# Nanobody design against thioredoxin domain-containing protein 17

Target, thioredoxin domain-containing protein 17 from Lymnaeoidea: MNMVRTISVHGYEALTKALSGIQGSVYILFSGSQDEYGVSWCPDCVKAEPVINKNLEKAPSDATFIHCHVGDRNYWKKQDNEFRKDPKFLVKCVPTLLKFGSPQRLEEEQLFKDDLIQMMFEED

Starting nanobody (numbered sequentially, without an antibody scheme): QVQLQESGGGLVQAGGSLRLSCAASEHTVTFERMGWFRQAPGKEREFVAAINVSLGKTYYADSVKGRFTISRDNAKRTQYLQMSSLKPEDTAVYYCAAAVFGGVVGVAEFYNYWGQGTQVTVSS

A model of the two together, with the target as the first chain:
């Protein structure tokens, strides 16, 4: 049984390059980048990961799931950073899980809820 | 389905060395971290070592620092645990683990995939 294809990218340029080569449905999880201890500076991102992990098998197998590390905390706090400004993303907070090209997104504590993640993958 | 396969376990005298290997069957899933855990009889599973796949940064439990080295062969997509100066207290079943999201390095909850384990026995 095929699991959804997963890709890990670091920063805005890597995300845009990855997107240019992908066909089909794309889901993007935006998270704070890892610190020197290997842990995201974003506590809610860390809390969301096990919940998202548990539900990845419910993602469409022909889709791509991108885990995008937005950068360090200083970069993210800049209100004019590329993730906040780009009309394709308009990311306001981390964690954010969106379906690319769709208004569907889950933000912050919504990503602690199994049923919301499952609904997003099911595309009602 | 992603499967992890350990090899290289066995019986060795105290002070000796072993190298464990872990290969993954699946190529469409990108792991952000790979690691090793171990479980001795009557004890809880404990963290041994991990490597960040993209950056190559390594992490070790205090009990194995300076004696064990984790590494990755990118061409073979294989992780290794080189164990040196082995002690009887290193006797355990060693499990390879992989995580889609980096999470918290030494916390098993963040690892999605697990091998079946390989026995390491260190005789005095």

Every structure and effect described here is a computed prediction, with nothing measured in the lab.

## CDR1 and CDR3 around target H67 and P50

The E32H/F101L mutant is predicted to engage the target far less strongly than the starting design. Originally, binder E32 hydrogen-bonds to target S8, H67 and H69, while binder F101 nestles among target L29, E49, I52, N53, L56, F65 and H67. The mutant cannot be placed reliably, so its contacts cannot show which mutation is responsible.

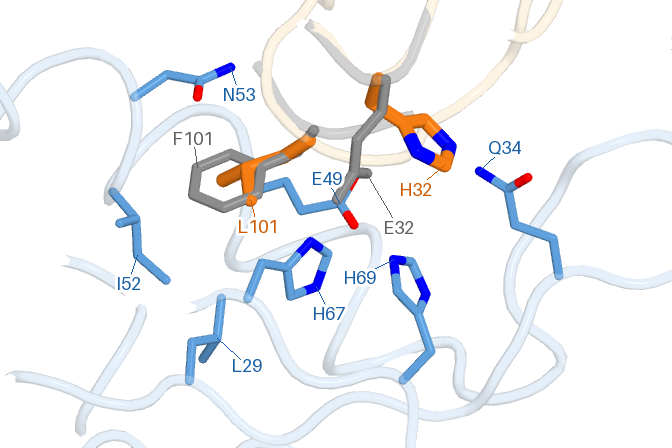
F101L and E32H laid onto the earlier pose near target I52, H67 and H69, with old side chains gray, new ones orange and target residues blue. In every panel, a dashed line is a polar contact in that particular model; the discussion ignores those that don't recur across predictions.

Adding E109W and F110I should weaken binding. Binder W109 rests on target P50 as the glutamate does. Binder I110 gains a backbone hydrogen bond to target N53 but gives up the ring's packing on V46, E49 and P50, suggesting that this helix prefers a broad, flat partner.

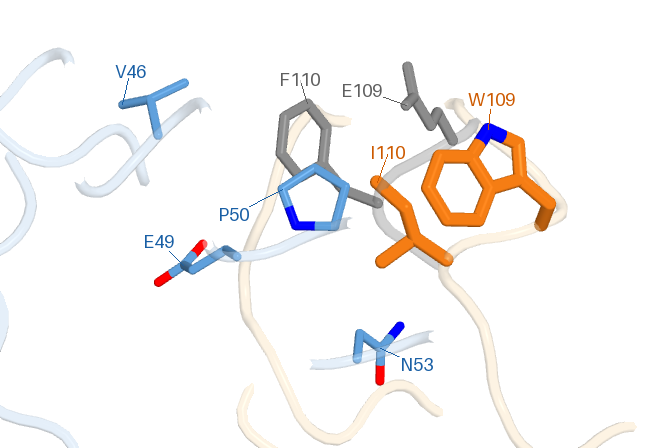
F110I and E109W beside target V46, E49, P50 and N53.

The binder with E32S, F101R and N112S should bind far less avidly than the starting design. It adopts a different pose, in which none of these positions keeps a stable contact. Serine is probably too short to replace E32, and arginine brings charge to a largely nonpolar pocket.

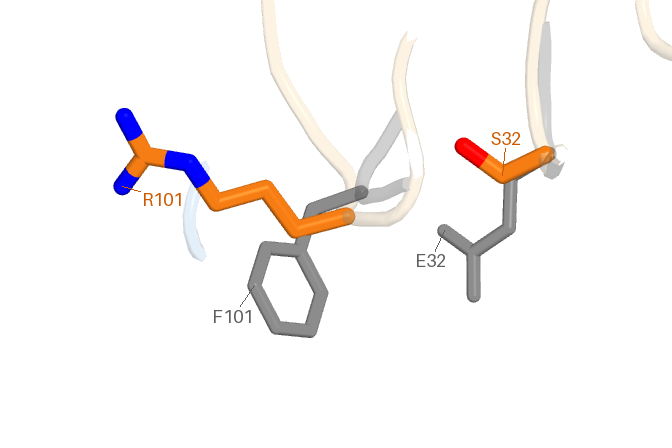
F101R and E32S, with the earlier binder laid onto the mutant's pose.

The V29L/F101L mutant's predicted affinity increases, making it the current lead. Binder L29 keeps valine's contact with target M3 and also reaches T6. Binder L101 stays in the pocket, losing target L56 and F65 but adding a backbone hydrogen bond to N53. Neither mutation can be credited alone, though leucine's fit here makes E32H the likelier problem in E32H/F101L.

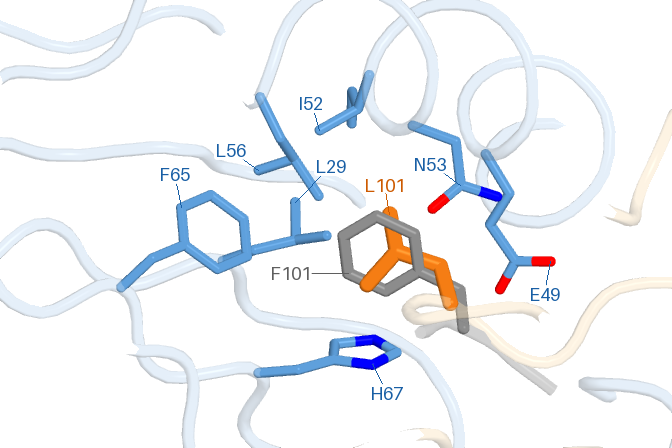
F101L among target L29, I52, N53, L56, F65 and H67.

## CDR3 along the target helix and pocket

The G103T/N112S mutant is modelled to engage the target more strongly than the current lead, and both mutations carry forward. Binder T103 keeps glycine's backbone hydrogen bond to target E49, adds hydrogen bonds to Q34 and E49, and packs against Q34 and V46. Binder S112 only grazes target N53, where asparagine makes a hydrogen bond. Threonine's hydroxyl and methyl plausibly suit this mixed surface, but its effect is not isolated.

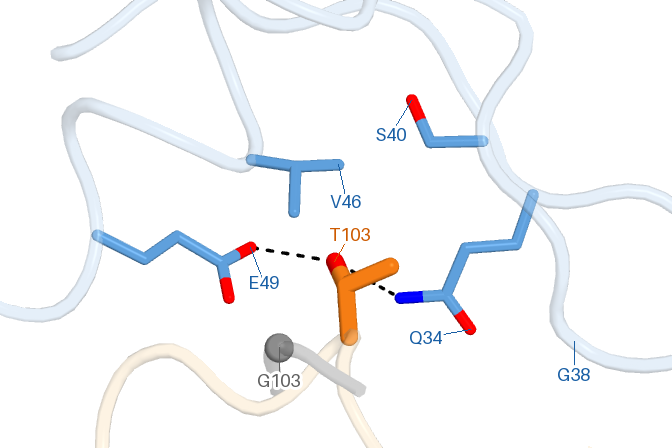
G103T near target Q34, V46 and E49.

Adding T28N and L101T should make binding much weaker. Binder N28 retains backbone pairing with target T6 but loses the hydrogen bond to V4. Binder T101 hydrogen-bonds to target N53 and touches F65 and H67, yet no longer packs against L29, E49 or I52. A small polar residue probably underfills the pocket.

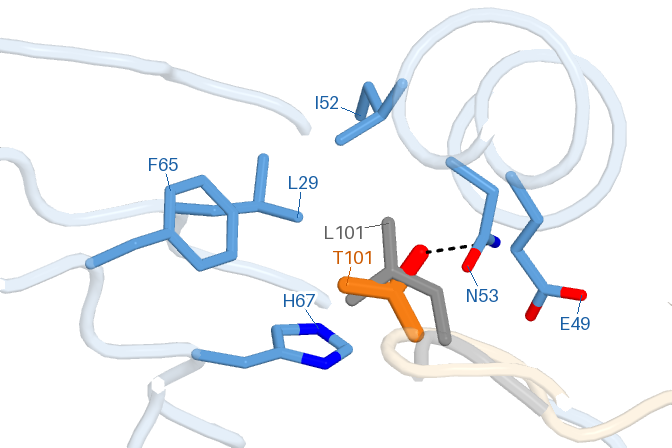
L101T among target L29, I52, N53, F65 and H67.

The binder with M34L, Y59F and F110Y should bind more avidly than the current lead, and replaces it. Binder Y110 keeps the ring against target V46 and P50, adding contact with E49 and a hydrogen bond to the V46 backbone. Binder F59 loses tyrosine's hydrogen bond to target Y37, and binder position 34 makes no lasting contact either way. The new hydroxyl at 110 is the likeliest contributor, although the mutations come together.

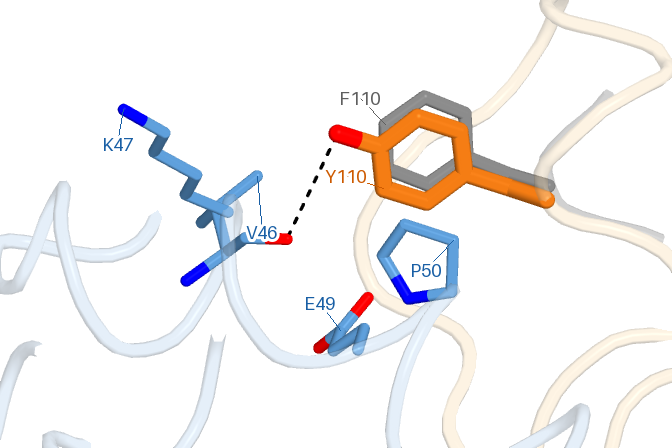
F110Y beside target V46, K47, E49 and P50.

The L55V/L101Q/Y113H mutant's computed affinity falls sharply, and no dependable pose emerges. Binder L55 and Y113 only skim the target in the current lead. Suspicion therefore falls on L101Q, which would put a polar amide against nonpolar target L29 and I52.

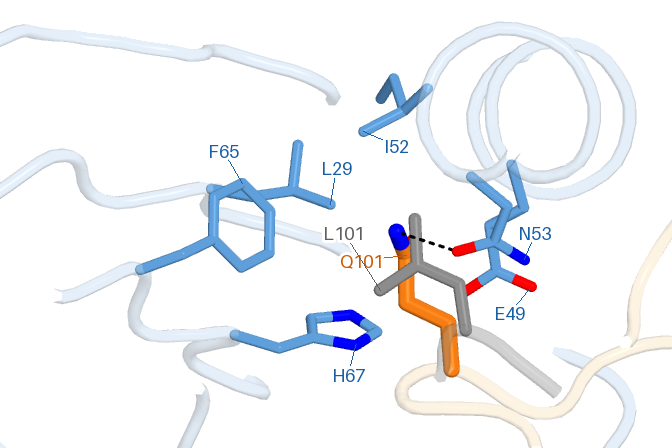
L101Q with target L29, I52, N53 and H67.

The T28I/L101A mutant is predicted to engage the target far less strongly than the current lead. Lacking a hydroxyl, binder I28 loses the hydrogen bonds to the backbone of target M3 and V4. Binder A101 keeps its backbone bond to target N53 but packs only against H67. Either loss could matter, and the result again suggests that the pocket needs bulk.

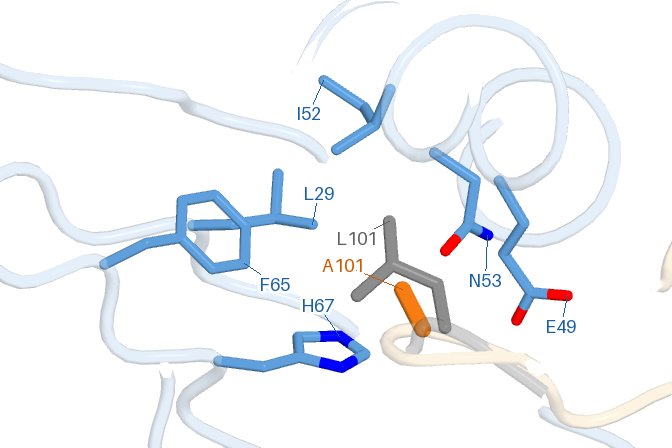
L101A among target L29, I52, N53 and H67.

Adding E26D and Y110H should weaken binding. Binder H110 still lies on target V46 and P50, but loses the E49 contact and the hydrogen bond to V46, perhaps because its ring has less reach. Binder D26 gives up only a marginal contact with target M1.

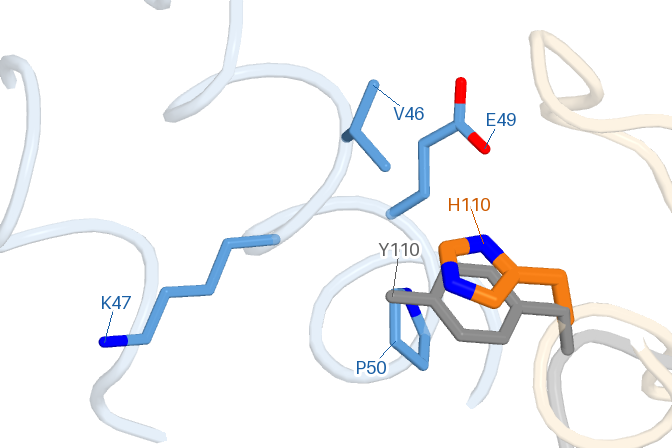
Y110H beside target V46, E49 and P50.

## The target's N-terminal strand and the neighboring helix

The binder with E32D and V100H should bind far less avidly than the current lead. One methylene shorter, binder D32 seems unable to reach glutamate's hydrogen-bond partners, target S8, H67 and H69. Binder H100 keeps target L56 but trades T6 for M3, while binder T28 loses its bonds to target M3 and V4. The disruption thus extends along the strand.

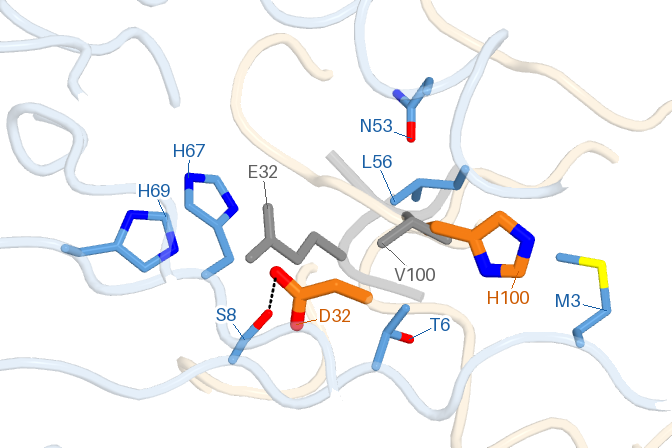
V100H and E32D near target M3, T6, S8, L56, H67 and H69.

The L29T/A99P/Y110F mutant's predicted affinity drops steeply. Its placement is uncertain, so contacts cannot explain the result. Earlier leads accommodate F110, which points toward the other mutations. Binder T29 offers less nonpolar surface to target M3 and T6, and proline may distort the base of CDR3.

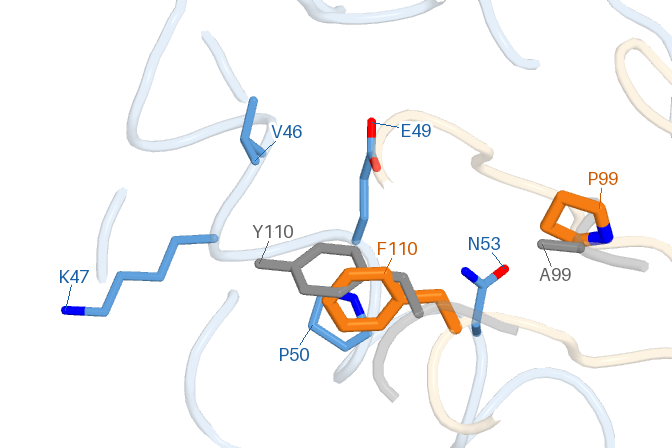
Y110F and A99P with target V46, E49, P50 and N53.

The G102K/T103K/Y113L mutant is expected to engage the target far less strongly than the current lead, and has no trustworthy pose. In the lead, binder G102 and T103 sit by target Q34 and E49, while binder Y113 is peripheral. Despite the nearby negative charge, lysines may crowd this stretch or alter the loop's shape.

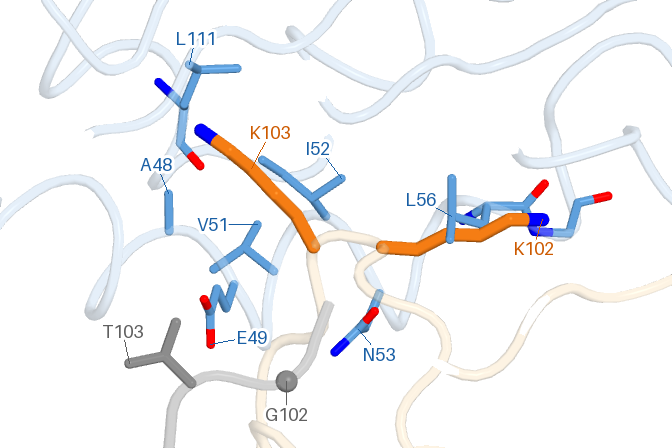
T103K and G102K laid onto the earlier pose, with target E49, I52, N53 and E57.

Adding L29K and E32Y should make binding much weaker. No reliable pose is available to separate their effects. Lysine puts charge where binder L29 meets target M3 and T6, and tyrosine may be too bulky for the polar site at target S8, H67 and H69.

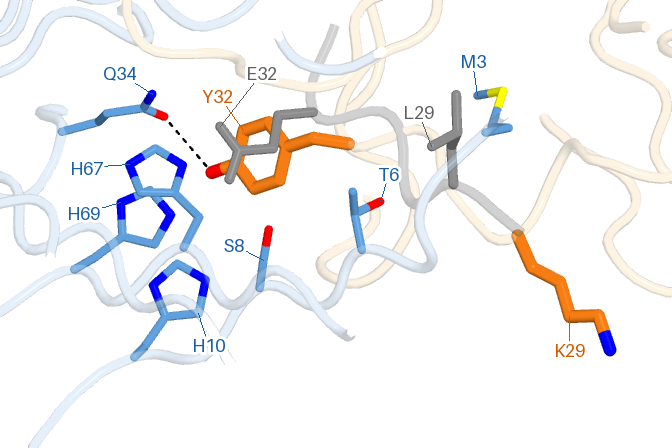
E32Y and L29K with target M3, T6, S8, H67 and H69.

The binder with L29I and N52M should bind far less avidly than the current lead. Binder I29 keeps target M3 but loses T6, and binder M52 touches target Q34 without asparagine's hydrogen bond. The pose shifts, and binder T28 loses its hold on target M3, V4 and R5. Isoleucine's branching near the backbone or the missing polar bond could be responsible.

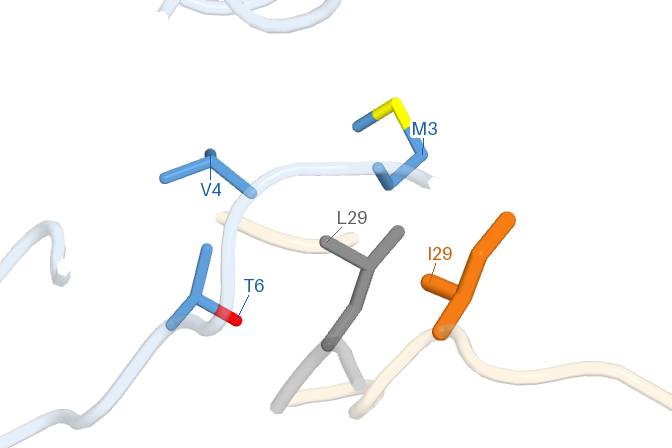
L29I beside target M3, V4 and T6.

The Y110I/Y113S mutant's computed affinity decreases. Binder I110 keeps target P50 and gains a backbone bond to N53, but loses V46 and E49. Binder S113 sheds only faint contacts with target M3 and E57. As with E109W/F110I, isoleucine appears to cover the helix less well than a ring.

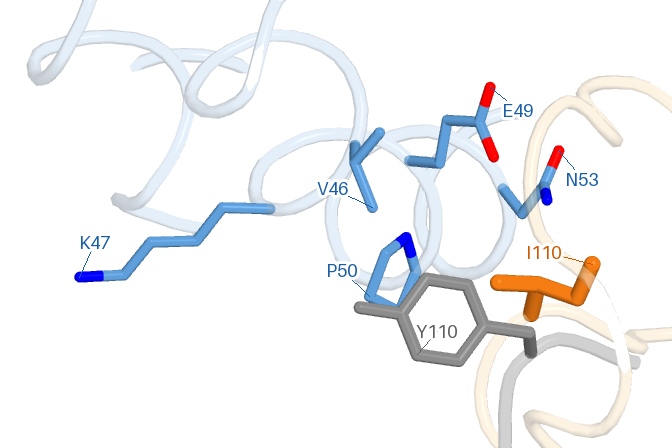
Y110I beside target V46, E49, P50 and N53.

## The whole interface

The best design carries V29L, M34L, Y59F, F101L, G103T, F110Y and N112S. Its interface is modelled with confidence, and it is predicted to bind far better than the starting nanobody.

Final sequence: QVQLQESGGGLVQAGGSLRLSCAASEHTLTFERLGWFRQAPGKEREFVAAINVSLGKTFYADSVKGRFTISRDNAKRTQYLQMSSLKPEDTAVYYCAAAVLGTVVGVAEYYSYWGQGTQVTVSS

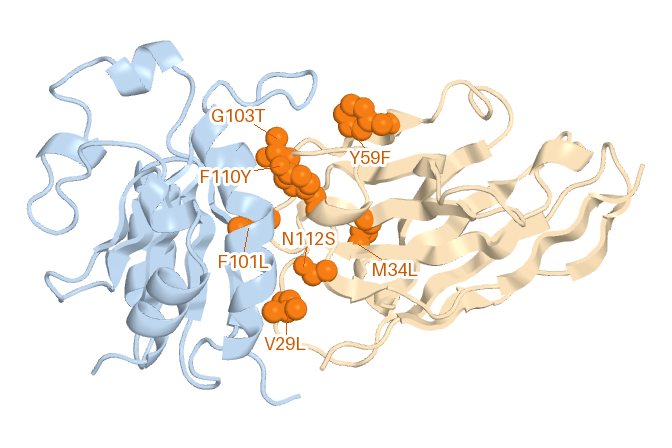
The final complex, with the target pale blue, the binder pale orange and side chains that differ from the start as orange spheres.

Along the target's N-terminal strand, the predictions favor backbone hydrogen bonds from binder T28 and T30, a hydroxyl at 28, and leucine at 29 against target M3 and T6. They favor glutamate at binder 32, long enough to reach target S8, H67 and H69, and keeping binder N52 as a partner for target Q34.

In CDR3, they favor a sizeable nonpolar residue at 101, such as leucine, for the pocket lined by target L29, I52 and H67. Threonine at binder 103 suits target Q34, V46 and E49, and tyrosine at binder 110 both covers the helix and hydrogen-bonds to its backbone.

Because every mutant combines mutations, these preferences are inferences. On that basis, the predictions favor avoiding small or polar residues at binder 101, replacements for E32, polar residues at 29, lysines at 102 and 103, and isoleucine or histidine at 110.